# Nanobody design against bacterial ApaG

The target is ApaG, a small bacterial protein. The site is mostly a face of beta strands, bordered by loops and a short helix, and the binder is a nanobody (VHH) of 124 residues.

Target sequence: MKALFSHALTTGPVTVRVSVSYLPEQSEPQRGRWFWAYHVRIENEGDQPVQLLTRRWIITDARGARHSVEGEGVVGEQPVIQPGASYDYVSGCPLATTSGAMQGSYRMVGADGVTFDVAIPHFALIAPAVET

Starting nanobody: QVQLVESVGGLVQPGDSLRLSCAASGPTSRIFLMAWFRQVPGKEREFVSHIITSDSTFYADSVEGRFTISRDSAKRTVYLQMNTLAPEDTAAYYCAATEGIEGPVRNPSTYDSWGQGTLVTVSS

Structure prediction before any mutation:
């Protein structure tokens, strides 16, 4: 399982793992559009449930332009992750360049009602070289 | 409309292997995520595995190390290699796919298209 996720970061009892894939069939290089899917796994190794409340992403392209995406939940959910359990989702990121990066955080709440931020590992978005 | 057709399952003994396939037809060029689910009668469908690319696969804990998902993109076919089968693996197995590029992986509602299911029986 861990070998399938090349990026991981642990904050307290919570580990965030990311696997990223370039999607050539959803990309349109002639129109300046490159697309990646990323699979996130959020693991709770603590002894209490945690709930994901909000997400924050910082997206950087190859020209150094940055923008952020913030919102409630992920993929329309605010999952409660039980002790010893995990939650998995997939989402996508378009760029106007052949490379870039993503990073960010989730705001979580524990059983005691105290919120805390969980870091998302930085990962690159790299389109493979075009064969000639 | 995307159509998914699973291979015939089977009756096997504990410890045996079985390979399922799922052929996709129709407008398949936008399918990104394909998955296997299984269902024991009277229970909810249970996530088994999904694949985005040959290097981006994920498994339920109960099957990790025993099952392998793979895809032949030239044929639009996904496979589930099931090794070291046990009686608890007995279920109807469903192939699923989505053209959407986001959603909770283990939630059946993420998937737009479903096969009719195929029965795998592991004798007890």
């Amino acid at each position: 399982m861990k070998a399938l996720f090349s990026h991981a970061l642990t904050t307290g009892p919570v580990t965030v793992r990311v696997s990223v894939s370039y999607l050539p069939e959803q990309s349109e290089p002639q129109r300046g559009r490159w697309f990646w899917a990323y699979h996130v796994r959020i693991e709770n190794e603590g002894d209490q449930p945690v709930q994901l409340l909000t997400r924050r992403w910082i997206i950087t392209d190859a020209r150094g332009a940055r923008h952020s995406v913030e919102g409630e939940g992920v993929v329309g959910e605010q999952p409660v992750i039980q002790p010893g359990a995990s939650y998995d989702y997939v989402s996508g990121c378009p760029l106007a360049t052949t490379s870039g990066a993503m990073q960010g955080s989730y705001r979580m709440v524990g059983a005691d009602g105290v919120t805390f931020d969980v870091a998302i590992p930085h990962f690159a978005l790299i389109a493979p070289a075009v064969e000639t | 409309q995307v159509q998914l057709v699973e291979s015939v399952g089977g009756l096997v003994q504990p410890g045996d292997s079985l390979r399922l396939s799922c052929a996709a037809s129709g407008p398949t060029s936008r399918i990104f995520l394909m998955a296997w689910f299984r269902q024991v009668p009277g229970k909810e469908r249970e996530f088994v595995s999904h694949i985005i690319t040959s290097d981006s696969t994920f498994y339920a804990d109960s099957v990790e190390g025993r099952f392998t998902i793979s895809r032949d993109s030239a044929k639009r076919t996904v496979y589930l290699q099931m090794n070291t089968l046990a009686p608890e693996d007995t279920a109807a197995y469903y192939c699923a796919a989505t053209e959407g590029i986001e959603g909770p992986v283990r939630n059946p509602s993420t998937y737009d298209s479903w096969g009719q299911g195929t029965l795998v029986t592991v004798s007890s």

All structures and outcomes here are computed predictions, plausible but never checked by measurement. Residues are numbered sequentially along each chain, not by an antibody scheme.

In the starting design, the binder's CDR3 loop runs alongside the target strand that carries Asp88 and Val90. CDR2 lies over target His39, and CDR1 reaches target Leu23. Each variant is made from the best design so far, called the current lead, and is compared with it.

1. So here's the deal with the p.Ile52Met variant: it is predicted to bind the target worse. In CDR2, Ile52 rests against target Val90, whereas methionine only grazes target Ser21, Ala37 and His39. Binder Ser54 and Ser56 pick up hydrogen bonds to target Ser21 and Ser19, while binder Glu64 leaves target Met1. A compact, branched side chain probably fills this spot better than a flexible one. The starting design remains the current lead.

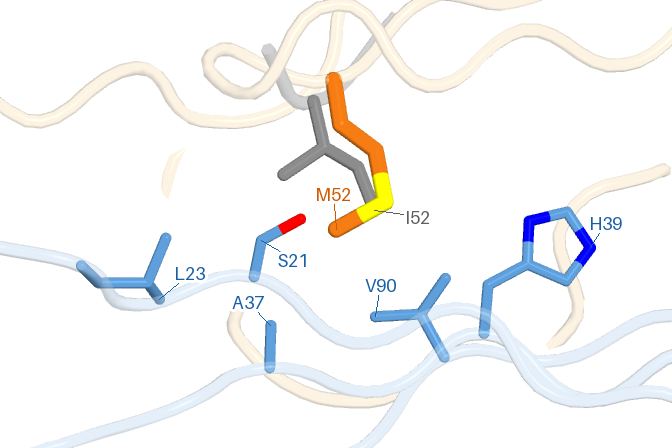
The p.Ile52Met mutation, with the old side chain in gray, the new one in orange, and target Ser21, Leu23, Ala37, His39 and Val90 in blue. Only one of the repeated predictions is pictured each time, with dashes for its possible hydrogen bonds; the description keeps to bonds found in a majority of the models.

2. In the p.Gly103Trp variant, the modelled interaction with the target is greatly weakened. Gly103, in CDR3, makes a backbone-to-backbone hydrogen bond with target Val90. With tryptophan there, the nanobody cannot be placed reliably, so no new contacts can be read. The large indole ring may simply not fit where the two backbones meet. Glycine stays.

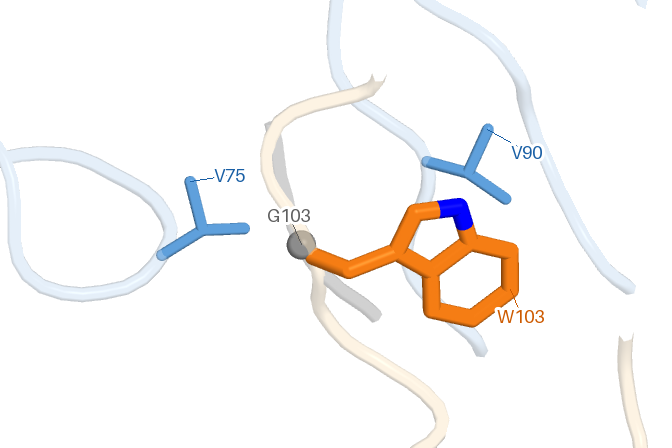
The p.Gly103Trp mutation beside target Val75 and Val90.

3. Here's the takeaway for p.Pro104Leu: predicted binding deteriorates. The CDR3 proline nestles against target Val75, Glu77 and Tyr87, but the leucine variant gives no trustworthy model of the complex. Leucine projects farther from the backbone, so crowding is a possible cause. The mutation is dropped.

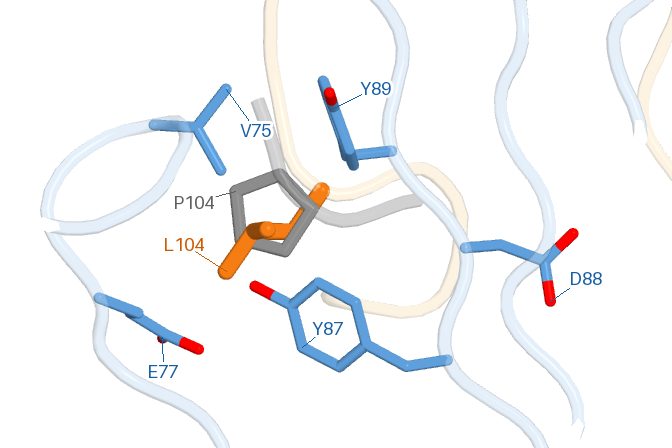
The p.Pro104Leu mutation with target Val75, Glu77 and Tyr87.

4. The p.Phe32His change is about neutral for predicted binding. In CDR1, Phe32 leans on target Leu23, while histidine instead touches and hydrogen-bonds to Gln26 in the target's helix. In the binder's framework, Lys75 gains a salt bridge to target Glu25 and Glu64 meets target Lys2. Trading a hydrophobic contact for polar ones, while keeping a flat ring, seems to come out even. The current lead keeps phenylalanine.

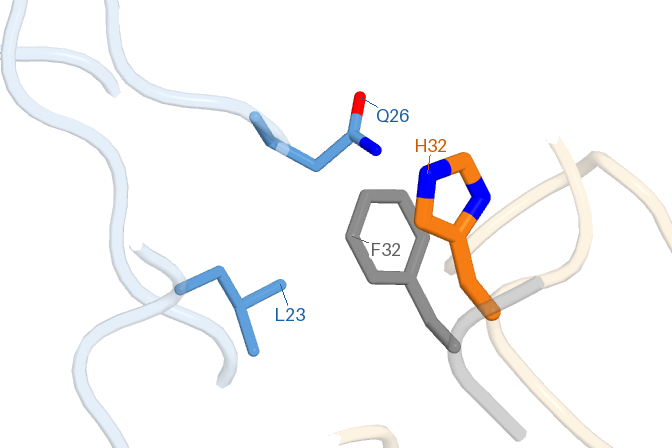
The p.Phe32His mutation near target Leu23 and Gln26.

5. With the p.Pro104Phe variant, the deal is that it is expected to bind far worse. Proline's seat against target Val75, Glu77 and Tyr87 gives way to a complex too uncertain to interpret. Phenylalanine is bulkier than leucine and costs more, which suggests that space at this CDR3 position is limited. The variant is set aside.

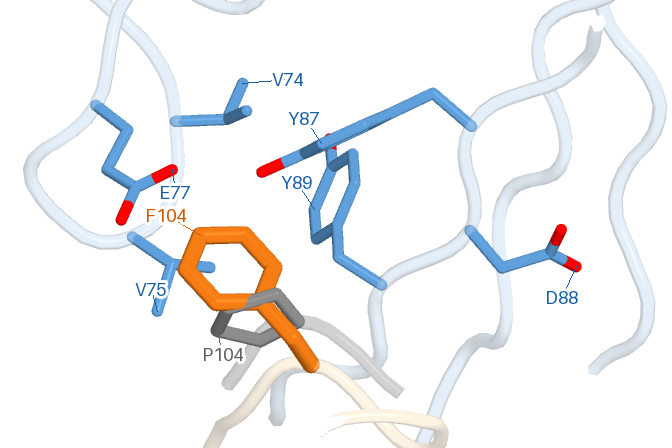
The p.Pro104Phe mutation among target Val74, Val75, Glu77 and Tyr87.

6. In the p.Gly103Val variant, the computed interaction is greatly strengthened. Valine keeps the backbone hydrogen bond to target Val90. Elsewhere, binder Thr53 comes against target Glu25 and hydrogen-bonds to Gln26, and binder Ser54 bonds to target Ser21. Binder Ile52 and Glu102 lose their packing against target Val90 and Ser91, respectively. The valine side chain shows no new contact that explains the gain. One inference is that a small beta-branched residue holds CDR3 in a strand-like shape better than flexible glycine, without the bulk of tryptophan. This variant becomes the current lead.

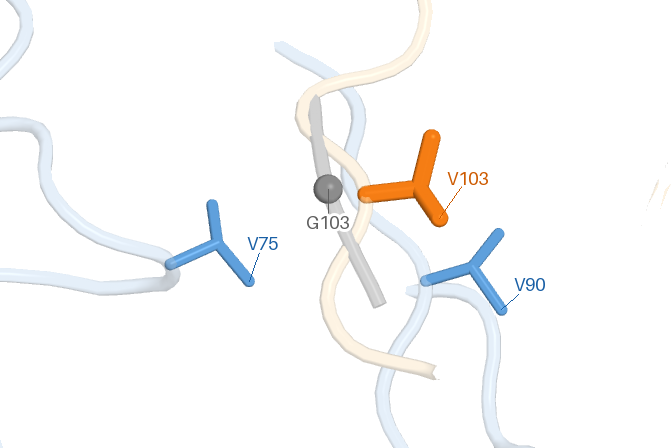
The p.Gly103Val mutation beside target Val75 and Val90.

7. The takeaway for p.Tyr59Pro is that predicted binding holds steady. Tyr59, in CDR2, has no consistent partner on the target, whereas proline touches target Leu4. Binder Ile31, Phe32 and Leu33 gain contacts with target Gln26, Phe35 and Val90, respectively, but binder Thr53 and Ser54 let go of target Glu25, Gln26 and Ser21. The gains and losses appear to cancel, and tyrosine is retained.

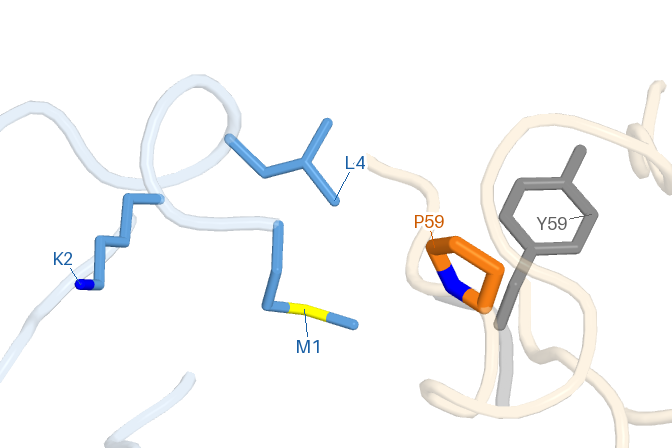
The p.Tyr59Pro mutation with target Met1, Lys2 and Leu4.

8. The p.Phe32Leu change badly hurts modelled binding. In the current lead, the Phe32 ring spans target Leu23, Ala37 and Val90, while leucine reaches only Leu23. Since histidine is tolerated in the starting design, a flat aromatic ring may matter more here than hydrophobicity alone. Phe32 stays.

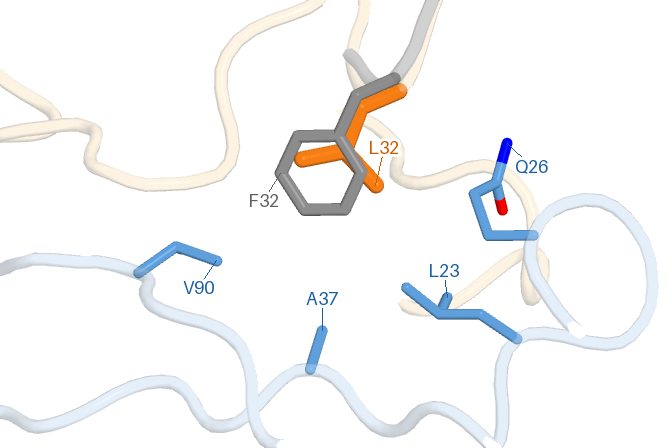
The p.Phe32Leu mutation with target Leu23, Gln26, Ala37 and Val90.

9. Here's the deal with the p.Phe58Trp variant: it is predicted to bind less well. In CDR2, Phe58 lies against target His39 and Asp88. Tryptophan keeps these partners and adds target Phe5 and Arg41, but binder Thr53 and Ser54 lose their hold on the target's helix and Ser21. The larger ring may push CDR2 out of place. The same losses are tolerated in variant 7, however, so they do not fully explain the result. The current lead is unchanged.

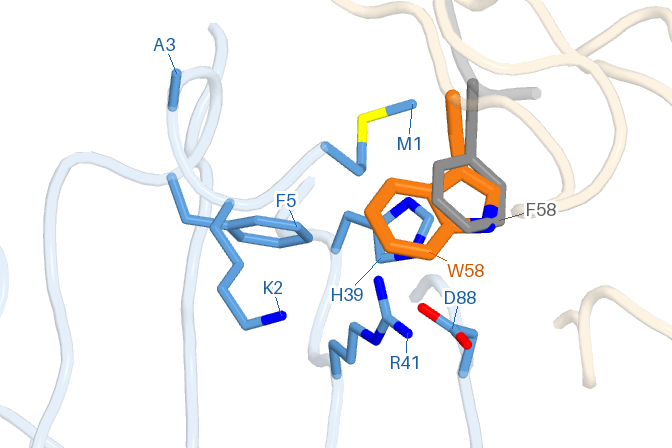
The p.Phe58Trp mutation among target Phe5, His39, Arg41 and Asp88.

10. In the p.Val103Ile variant, the predicted interaction is weakened. Both residues make the backbone hydrogen bond to target Val90, and the contacts offer no explanation. Isoleucine is beta-branched like valine but one carbon larger, so together with the tryptophan result it points to a tight size limit. Valine is kept.

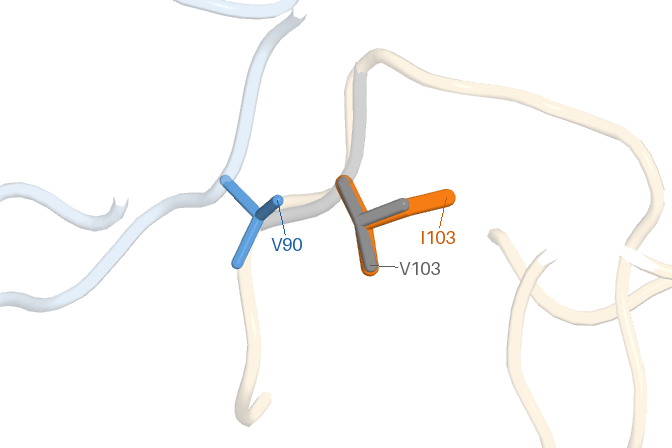
The p.Val103Ile mutation next to target Val90.

11. Here's the takeaway for p.Val105Ile: computed binding holds steady. Val105, in CDR3, pairs its backbone with that of target Asp88 and sits against Asp88 and Tyr89. Isoleucine preserves all of this and also reaches target His39 and Val90. There seems to be room for the extra carbon here, but little reward for it. The mutation is not carried forward.

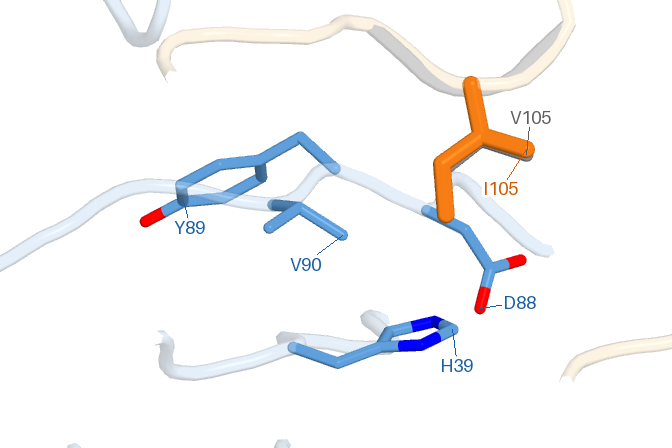
The p.Val105Ile mutation with target His39, Asp88, Tyr89 and Val90.

12. The p.Thr53Arg change hurts predicted binding. In CDR2, Thr53 fits against target Glu25 and hydrogen-bonds to Gln26. Arginine replaces these contacts with a salt bridge to Glu25. The charge pair probably does not repay the cost of ordering a long side chain and stripping water from it. Threonine remains.

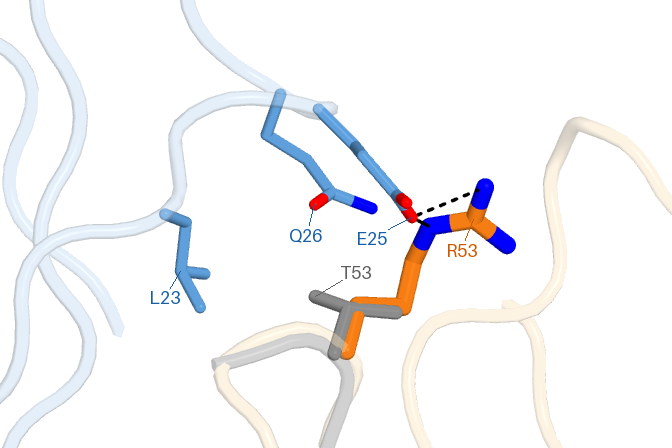
The p.Thr53Arg mutation near target Leu23, Glu25 and Gln26.

13. So here's the deal with the p.Ser56Asn variant: it is expected to bind about the same. Ser56, in CDR2, only brushes target Ser21, while the longer asparagine settles against it and hydrogen-bonds to target Ser19 and Ser21. CDR1 also gains contacts with target Gln26, Phe35 and Ser91, but binder Thr53 and Ser54 lose theirs. One polar network appears to substitute for another, and the current lead keeps serine.

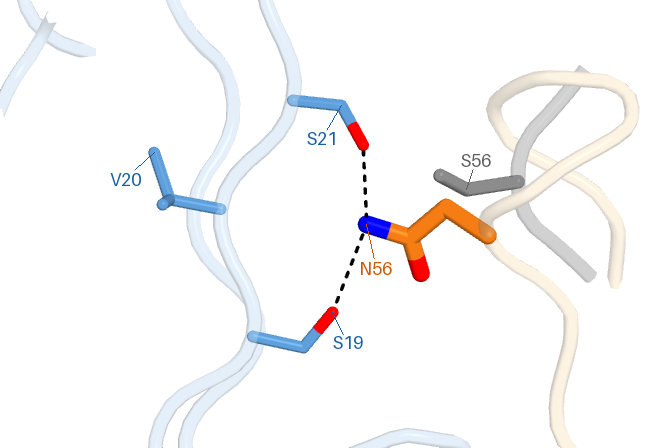
The p.Ser56Asn mutation alongside target Ser19, Val20 and Ser21.

14. In the p.Val105Pro variant, the modelled interaction is severely weakened. Proline touches target Tyr89 and Val90, but valine's packing and backbone hydrogen bond with target Asp88 are gone. Proline has no amide hydrogen to donate, so it likely breaks the strand pairing that valine and isoleucine both support. The mutation is discarded.

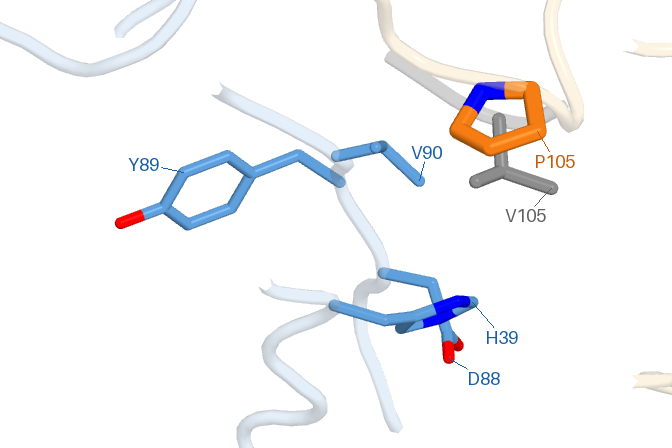
The p.Val105Pro mutation with target His39, Asp88, Tyr89 and Val90.

15. The takeaway for p.Pro104Ser is that predicted binding improves. Where proline rests against target Val75 and Glu77, serine hydrogen-bonds to target Glu77 and Tyr87. Binder Ile52, Glu102 and Val103 also gain packing against target Ala37, Ser91 and Val90, respectively. A small hydroxyl side chain seems to suit the carboxylate and phenol lining this spot, where leucine and phenylalanine may be too large. This variant, which also carries Val103, becomes the current lead.

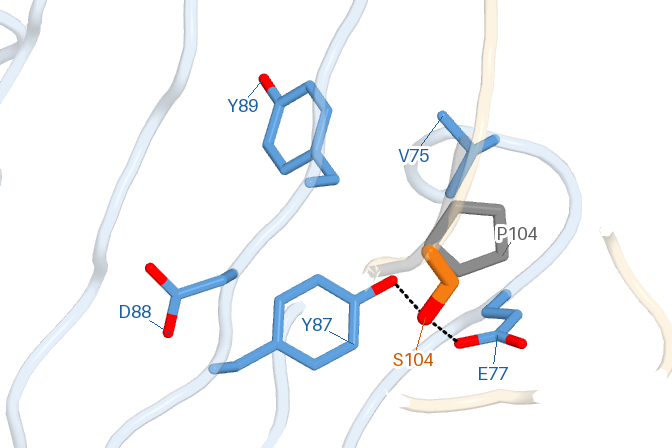
The p.Pro104Ser mutation with target Val75, Glu77 and Tyr87.

16. The p.Ser104Lys change sharply hurts computed binding. Lysine lies along target Val75 and Glu77, giving up serine's hydrogen bonds to Glu77 and Tyr87 and forming no salt bridge despite its complementary charge. Binder Thr53 and Ser54 lose their hydrogen bonds too, and binder Glu102 comes off target Ser91. Size again looks like the obstacle at this position. Serine stays.

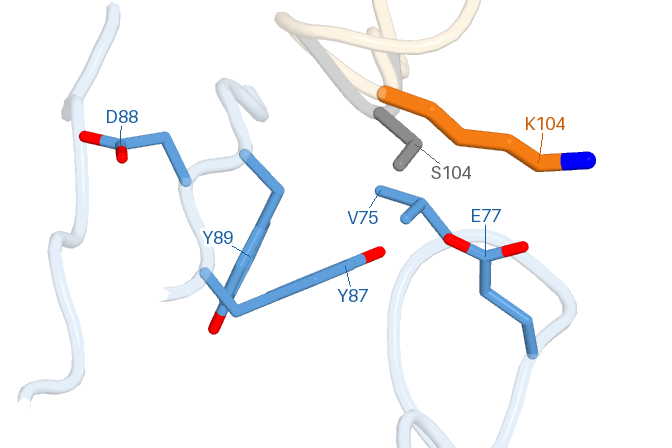
The p.Ser104Lys mutation with target Val75, Glu77 and Tyr87.

17. With the p.Ile101Leu variant, the deal is that it is predicted to bind about equally well. Ile101, in CDR3, covers target Phe35 and Gly92. Leucine stays on Phe35, and its backbone hydrogen-bonds to target Ser91 and Gly92. Either aliphatic side chain apparently serves against this aromatic ring, and the added bonds bring no clear benefit. Isoleucine is retained.

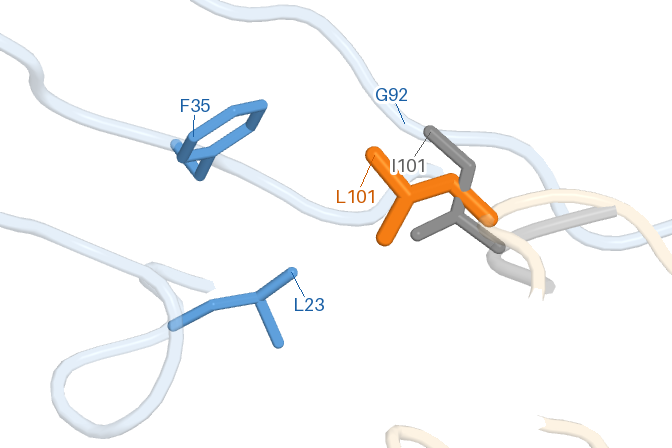
The p.Ile101Leu mutation near target Leu23, Phe35 and Gly92.

The best design overall is variant 15, p.Gly103Val/p.Pro104Ser. It is predicted to bind far better than the starting nanobody, and its interface is modelled with confidence.

Final nanobody: QVQLVESVGGLVQPGDSLRLSCAASGPTSRIFLMAWFRQVPGKEREFVSHIITSDSTFYADSVEGRFTISRDSAKRTVYLQMNTLAPEDTAAYYCAATEGIEVSVRNPSTYDSWGQGTLVTVSS

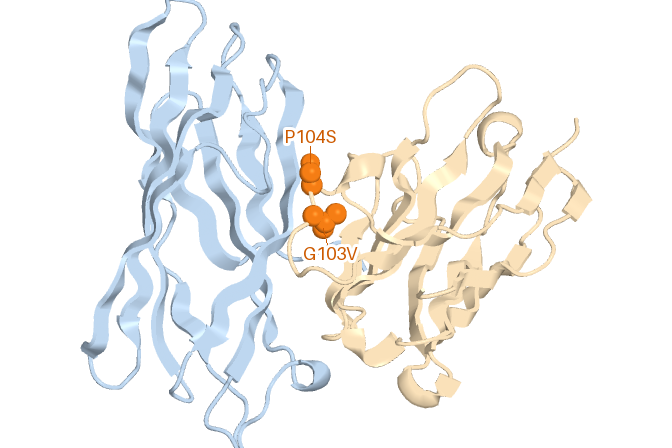
The whole final complex, with the target in pale blue, the binder in pale orange, and the side chains changed by p.Gly103Val/p.Pro104Ser as orange spheres.

Against ApaG, the predictions favor a CDR3 that pairs with the target like an extra strand, with the backbones of binder residues 103 and 105 bonded to target Val90 and Asp88. Valine does best of the residues tried at 103, and valine or isoleucine serves at 105. Between them, position 104 favors a small polar side chain that can hydrogen-bond to target Glu77 and Tyr87. On either side, an aliphatic residue at 101 covers target Phe35, and binder Arg106, which is never varied, forms a salt bridge with target Asp88.

Around this core, the models favor an aromatic ring at binder position 32, isoleucine over methionine at 52, threonine over arginine at 53, and phenylalanine over tryptophan at 58. They argue against anything larger than valine at 103, long or bulky side chains at 104, proline at 105 and leucine at 32. Enlarging a side chain to reach more of the target, or to meet an opposite charge, tends to bring no predicted gain where the existing residue already fits.